The target is a putative transcriptional regulator from bacteria, possibly a single domain of it.

Target sequence: MNHPKGRWRAEMPKRRDTVEQDNDDKPVAAERLIFAKNFRKARIAAKLSQRDVRDKTGFAQSWVSEIETGKMAITIDNMAKLAHCVDVPLWQLLVPS

Starting nanobody, numbered sequentially along the chain: EVQLVESGGGLVQAGESLRLSCAASGSVSGIARAGWYRQPPGKQREGVAAINYYGDIDYAESVKGRFAISKANAKNTVYLQMNSLRPEDTAVYYCKVRVVFDVYWGQGTQVTVSS

Nothing here comes from measurement: every structure and every effect on binding is a prediction.

## Aspartate 56 to leucine

The first mutant changes D to L at position 56, in the nanobody's CDR2, where the aspartate only grazes the target's H84. When this replacement enters the starting design, our first incumbent, predicted binding is greatly weakened.

The mutant cannot be placed reliably on the target. Leucine puts a greasy side chain where a charged one was, but so faint a contact does not explain so large a loss.

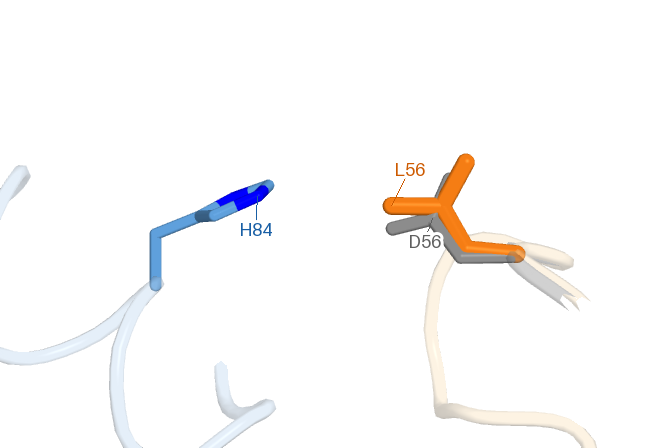
D to L at position 56, overlaid on the earlier design's pose near H84, with the old side chain gray, the new one orange and target residues blue. Each close-up shows one of several predicted models, with close polar atoms joined by dashes; a bond that most other predictions lack is treated as absent in the text.

## Phenylalanine 101 to glutamine

In CDR3, F101 lies against N38, K41 and A42 on a target helix. Changing F to Q at position 101 is predicted to weaken binding sharply.

No dependable pose emerges. An alanine and the hydrocarbon stem of a lysine make a good bed for a flat, nonpolar ring, and a flexible, polar glutamine probably covers it poorly.

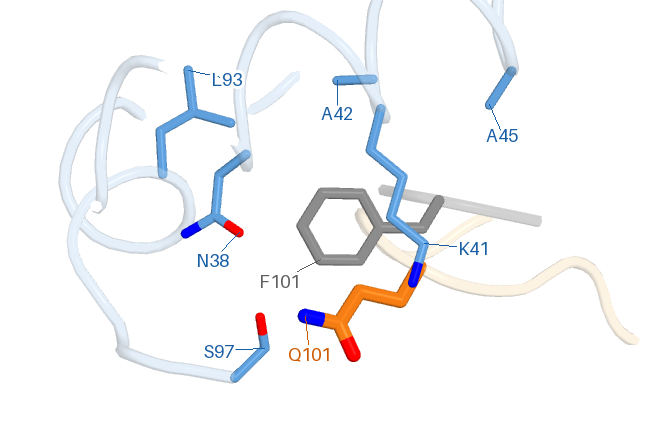
F to Q at position 101, with target residues N38, K41, A42 and A45.

## Arginine 98 to lysine

Next comes R to K at position 98, also in CDR3. The arginine rests against the target's A45 and A46, hydrogen-bonds to the backbone of V86 and forms a salt bridge with D87. The computed effect on binding is strongly unfavorable.

The mutant's position on the target is uncertain. Lysine keeps the positive charge, so charge alone seems insufficient. Arginine's broad guanidinium group can donate hydrogen bonds in several directions, which may be how it serves V86 and D87 together.

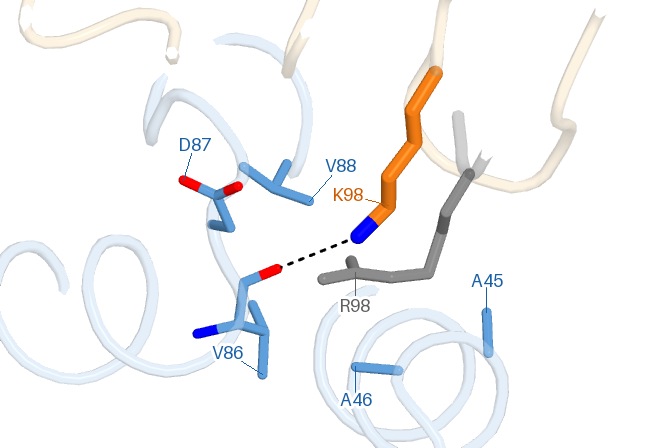
R to K at position 98, with the target's A45, A46, V86 and D87.

## Tyrosine 54 to aspartate

Y54, in CDR2, leans on the target's H84 and D87 and makes a hydrogen bond to the backbone of V88. With Y to D at position 54, the nanobody is expected to bind far more weakly than the incumbent.

It finds no convincing docking arrangement. Aspartate gives up the ring's broad surface and would bring a negative charge near the target's D87, and either could be costly.

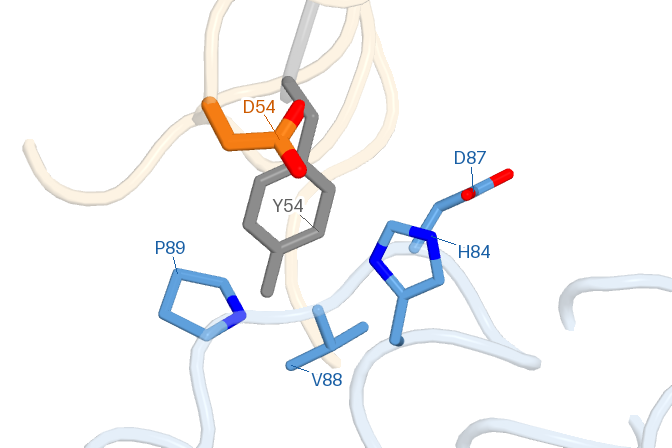
Y to D at position 54, with the target's H84, D87, V88 and P89.

## Tyrosine 54 to histidine

This mutant changes Y to H at position 54, again replacing the ring that meets the target's H84, D87 and V88 backbone. In its presence, modelled binding appears greatly diminished.

The pose is again unreliable. Histidine is aromatic and can form hydrogen bonds, but it is smaller and more polar than tyrosine. Taken with aspartate, this suggests the site needs more nonpolar surface than either supplies.

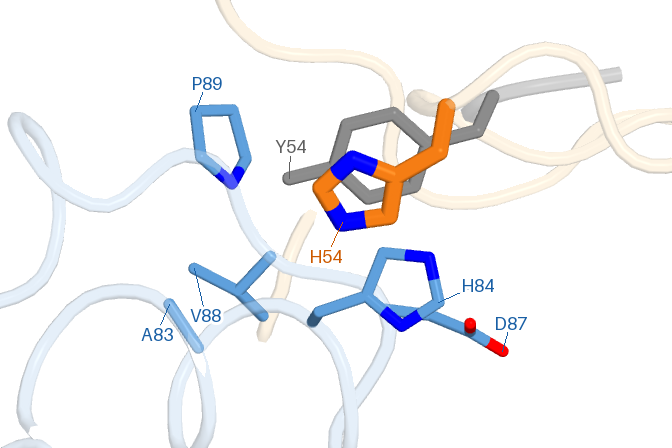
Y to H at position 54, with target residues A83, H84, D87, V88 and P89.

## Valine 100 to isoleucine

V100, in CDR3, sits against the target's V88 and Q92. When V to I at position 100 is introduced, predicted binding improves.

I100 keeps those neighbors and also reaches the target's L93. Isoleucine has valine's branched shape plus an extra carbon, which probably fills spare room beside the leucine without disturbing the existing fit. This mutant becomes the incumbent.

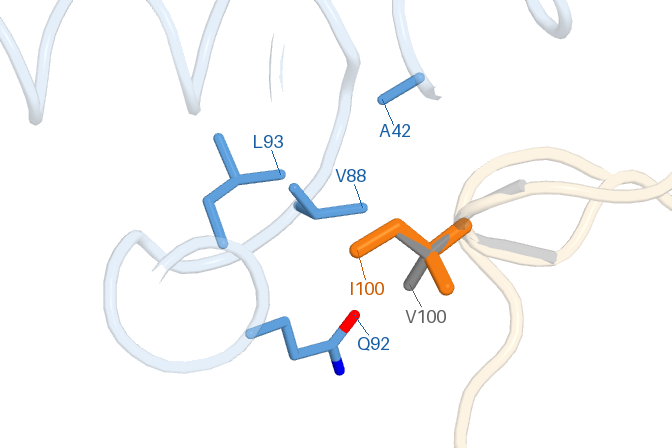
V to I at position 100, with the target's A42, V88, Q92 and L93.

## Tyrosine 54 to phenylalanine

In the new incumbent, Y54 contacts the target's H84, D87 and V88 and still hydrogen-bonds to the V88 backbone. Changing Y to F at position 54 is predicted to strengthen binding.

The hydrogen bond goes, but F54 retains those neighbors and adds the target's P89. The nanobody's R98 also settles more closely against D87. A large, nonpolar ring seems to matter more here than the hydroxyl, which fits the aspartate and histidine results too. F54 is carried forward with I100.

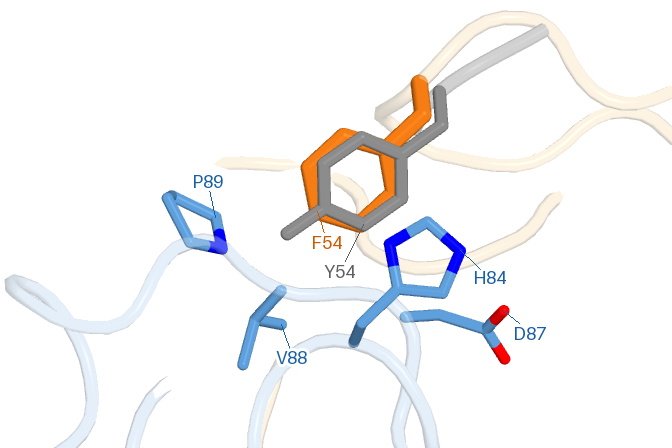
Y to F at position 54, with the target's H84, D87, V88 and P89.

## Asparagine 52 to arginine

N52, in CDR2, nestles against the target's D87 and hydrogen-bonds to it. For N to R at position 52, the predicted effect on binding is heavily unfavorable.

No trustworthy complex results. A positive charge beside an aspartate looks attractive, but D87 already pairs with the nanobody's R98, and the much longer arginine may not fit where asparagine does.

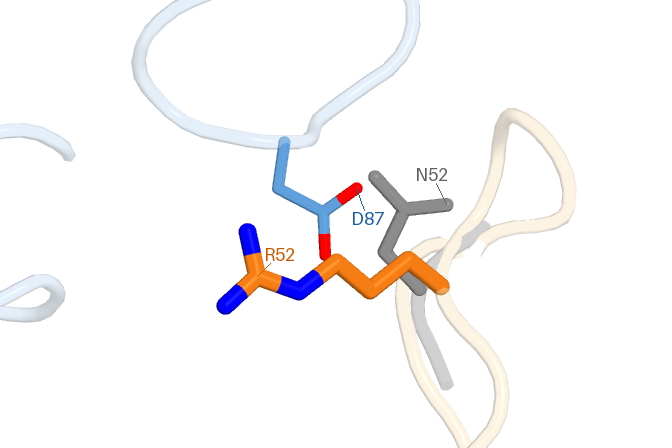
N to R at position 52, beside the target's D87.

## Asparagine 52 to glycine

Changing N to G at position 52 removes the side chain that touches and hydrogen-bonds to the target's D87. This mutant is computed to bind more weakly than the incumbent.

G52 has no lasting contact with the target. The nanobody's R98 loses its close packing against D87, and its D56 now lies near that same residue, negative charge beside negative charge. Asparagine therefore seems to help organize its neighbors as well as bonding directly.

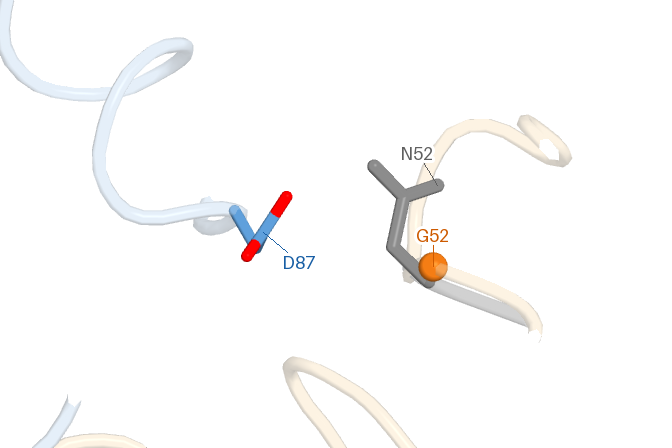
N to G at position 52, beside the target's D87.

## Arginine 98 to tyrosine

The replacement here is R to Y at position 98. The incumbent's arginine spans the target's A45, A46 and D87, with its salt bridge to D87 and hydrogen bond to the V86 backbone. With tyrosine present, predicted binding appears severely reduced.

The mutant has no well-defined placement. A rigid, neutral ring cannot make the salt bridge. Since lysine also fares badly, the site probably needs arginine's charge and geometry together.

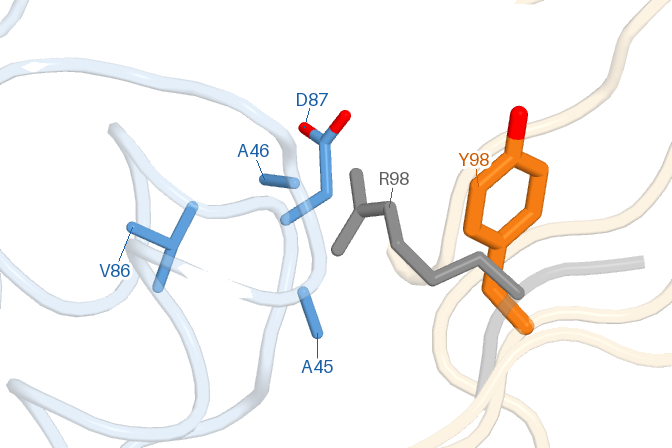
R to Y at position 98, with the target's A45, A46, V86 and D87.

## Aspartate 56 to tyrosine

D56 still only brushes the target's H84. When D to Y at position 56 is introduced, predicted binding is essentially unchanged.

Y56 makes no persistent contact with the target, and the incumbent keeps its aspartate. Evidently the negative charge is dispensable in this design. Leucine was tried before I100 and F54 were in place, and the contacts do not reveal why it fares so differently.

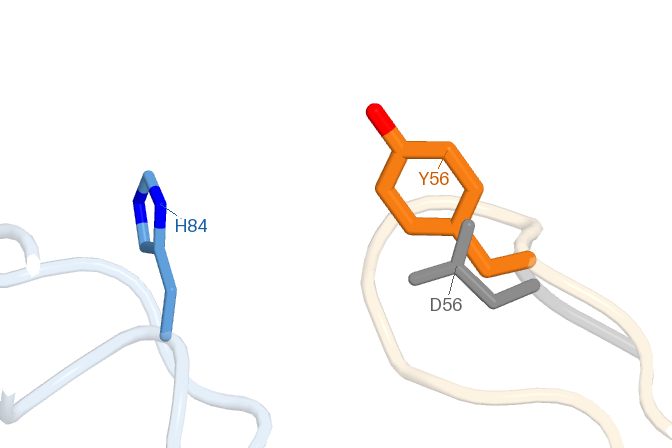
D to Y at position 56, near the target's H84.

## Tyrosine 53 to histidine

Y53, in CDR2, rests on the target's P89. Changing Y to H at position 53 is predicted to leave binding about the same.

H53 contacts P89 as well. Aromatic rings often stack well against proline, and the smaller ring seems sufficient here, unlike next door at position 54. The incumbent retains Y53.

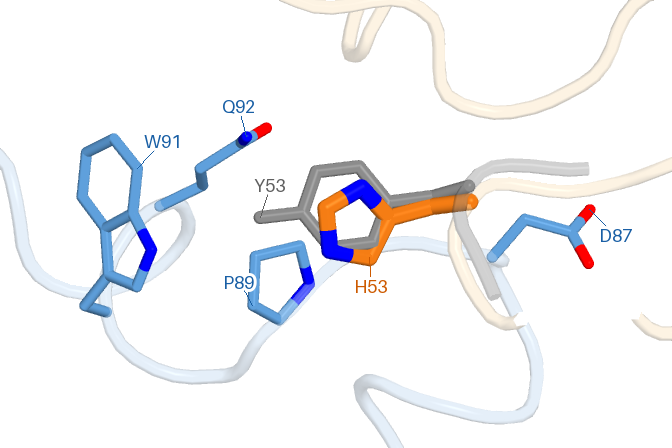
Y to H at position 53, with the target's D87, P89, W91 and Q92.

## Asparagine 52 to lysine

This mutant changes N to K at position 52, replacing the amide that sits against the target's D87 and hydrogen-bonds to it. The modelled effect on binding is very unfavorable.

As with arginine, the pose is unresolved. Both long, positive side chains do much worse than the incumbent, while glycine costs less. That pattern suggests a tight space better suited to a compact hydrogen-bonding group.

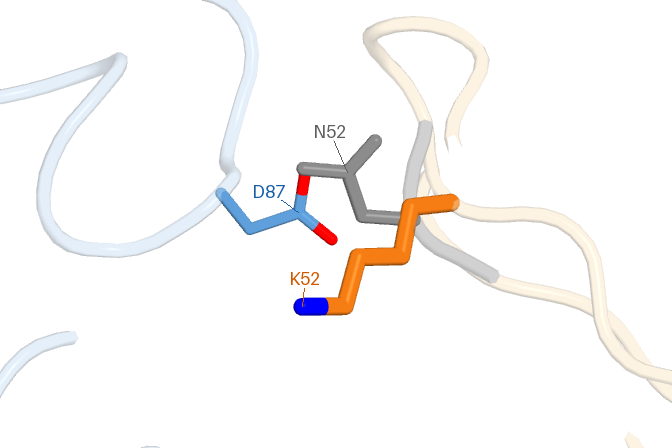
N to K at position 52, beside the target's D87.

## Phenylalanine 101 to methionine

F to M at position 101 exchanges the ring lying along the target's N38, K41 and A42 for a flexible chain. The resulting nanobody is predicted to bind much more weakly than the incumbent.

It cannot be docked with any certainty. Methionine is hydrophobic, so greasiness alone does not appear to satisfy this patch. Phenylalanine's flat, rigid shape probably counts too.

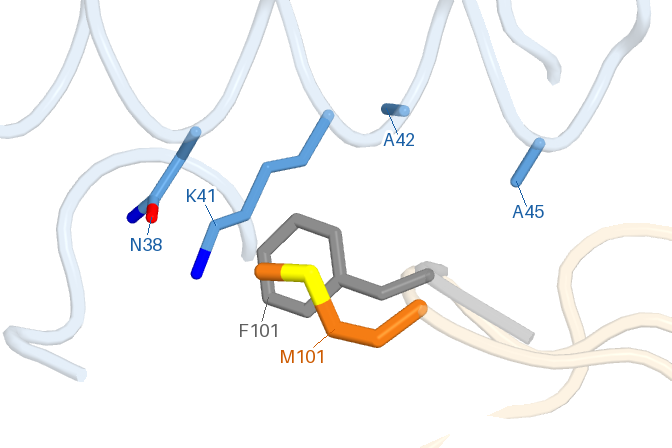
F to M at position 101, with the target's N38, K41, A42 and A45.

## Alanine 32 to arginine

A32, in CDR1, tucks against the target's D87. In the presence of A to R at position 32, computed binding appears sharply diminished.

There is no reliable pose to inspect. As at position 52, a long, positive side chain near D87 is no help. The likely reason is crowding, since alanine already reaches the target with only a methyl group.

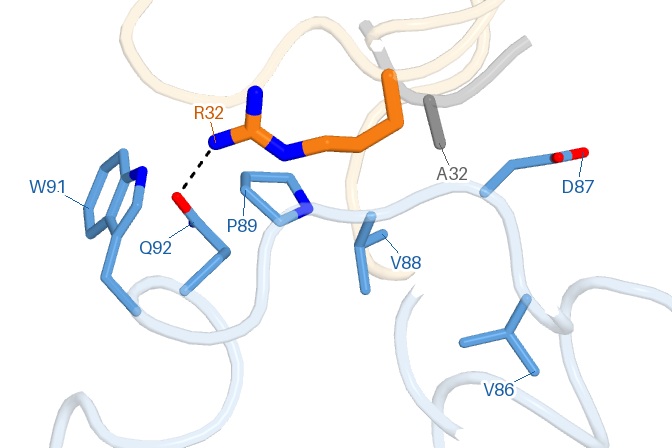
A to R at position 32, with the target's V86, D87, V88, P89, W91 and Q92.

## Phenylalanine 101 to tyrosine

F to Y at position 101 adds a hydroxyl to the ring that covers the target's N38, K41 and A42. When it is introduced, predicted binding falls steeply.

The mutant settles into no credible pose. The hydroxyl may lack room or a hydrogen-bonding partner, though the contacts cannot tell us which. Alongside glutamine and methionine, this suggests a site particular about both shape and polarity.

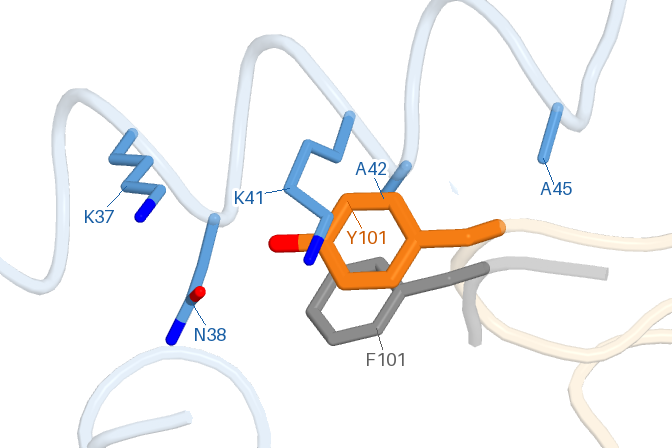
F to Y at position 101, overlaid on the earlier design's pose, with the target's K37, N38, K41, A42 and A45.

## Valine 103 to alanine

V103, in CDR3, makes only glancing contact with the target's A45. Changing V to A at position 103 is predicted to strengthen binding.

A103 has no consistent contact with the target, so the contacts do not explain the gain. A smaller side chain might let the loop sit more comfortably, but that is conjecture. The replacement is kept.

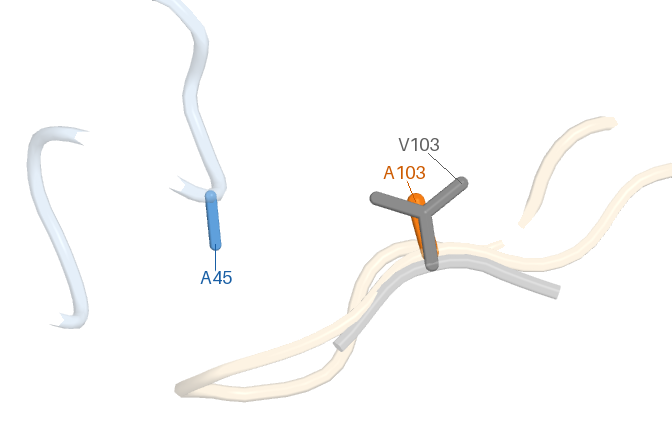
V to A at position 103, near the target's A45.

## The resulting design

The best design overall carries Y to F at position 54, V to I at position 100 and V to A at position 103. It is predicted to bind far better than the starting nanobody, with moderate confidence in the modelled interface. In this complex, the nanobody's R33 also touches the target's D87, and its D56 hydrogen-bonds to H84.

Final sequence: EVQLVESGGGLVQAGESLRLSCAASGSVSGIARAGWYRQPPGKQREGVAAINYFGDIDYAESVKGRFAISKANAKNTVYLQMNSLRPEDTAVYYCKVRVIFDAYWGQGTQVTVSS

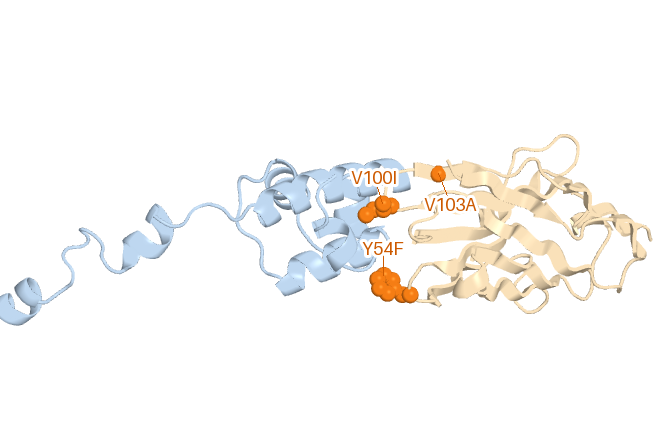
The whole final complex, with the target pale blue, the nanobody pale orange and side chains that differ from the start as orange spheres.

## What this target wants

The predictions favor an interface built around the target's loop residue D87. On the nanobody, that means arginine at 98 for the salt bridge and the hydrogen bond to the V86 backbone, a compact asparagine at 52, and a small alanine at 32.

Around this polar center, they favor well-fitted nonpolar side chains: phenylalanine at 54 against the target's H84, D87, V88 and P89, isoleucine at 100 reaching L93, and phenylalanine at 101 along the helix bearing N38, K41 and A42. Position 53 accepts tyrosine or histidine, position 56 accepts aspartate or tyrosine, and alanine is preferred to valine at 103.

The predictions argue against long, positive side chains at 32 or 52, glycine at 52, smaller polar residues at 54 and leucine at 56. They also discourage replacing R98 or F101, even with close relatives such as lysine and tyrosine, respectively.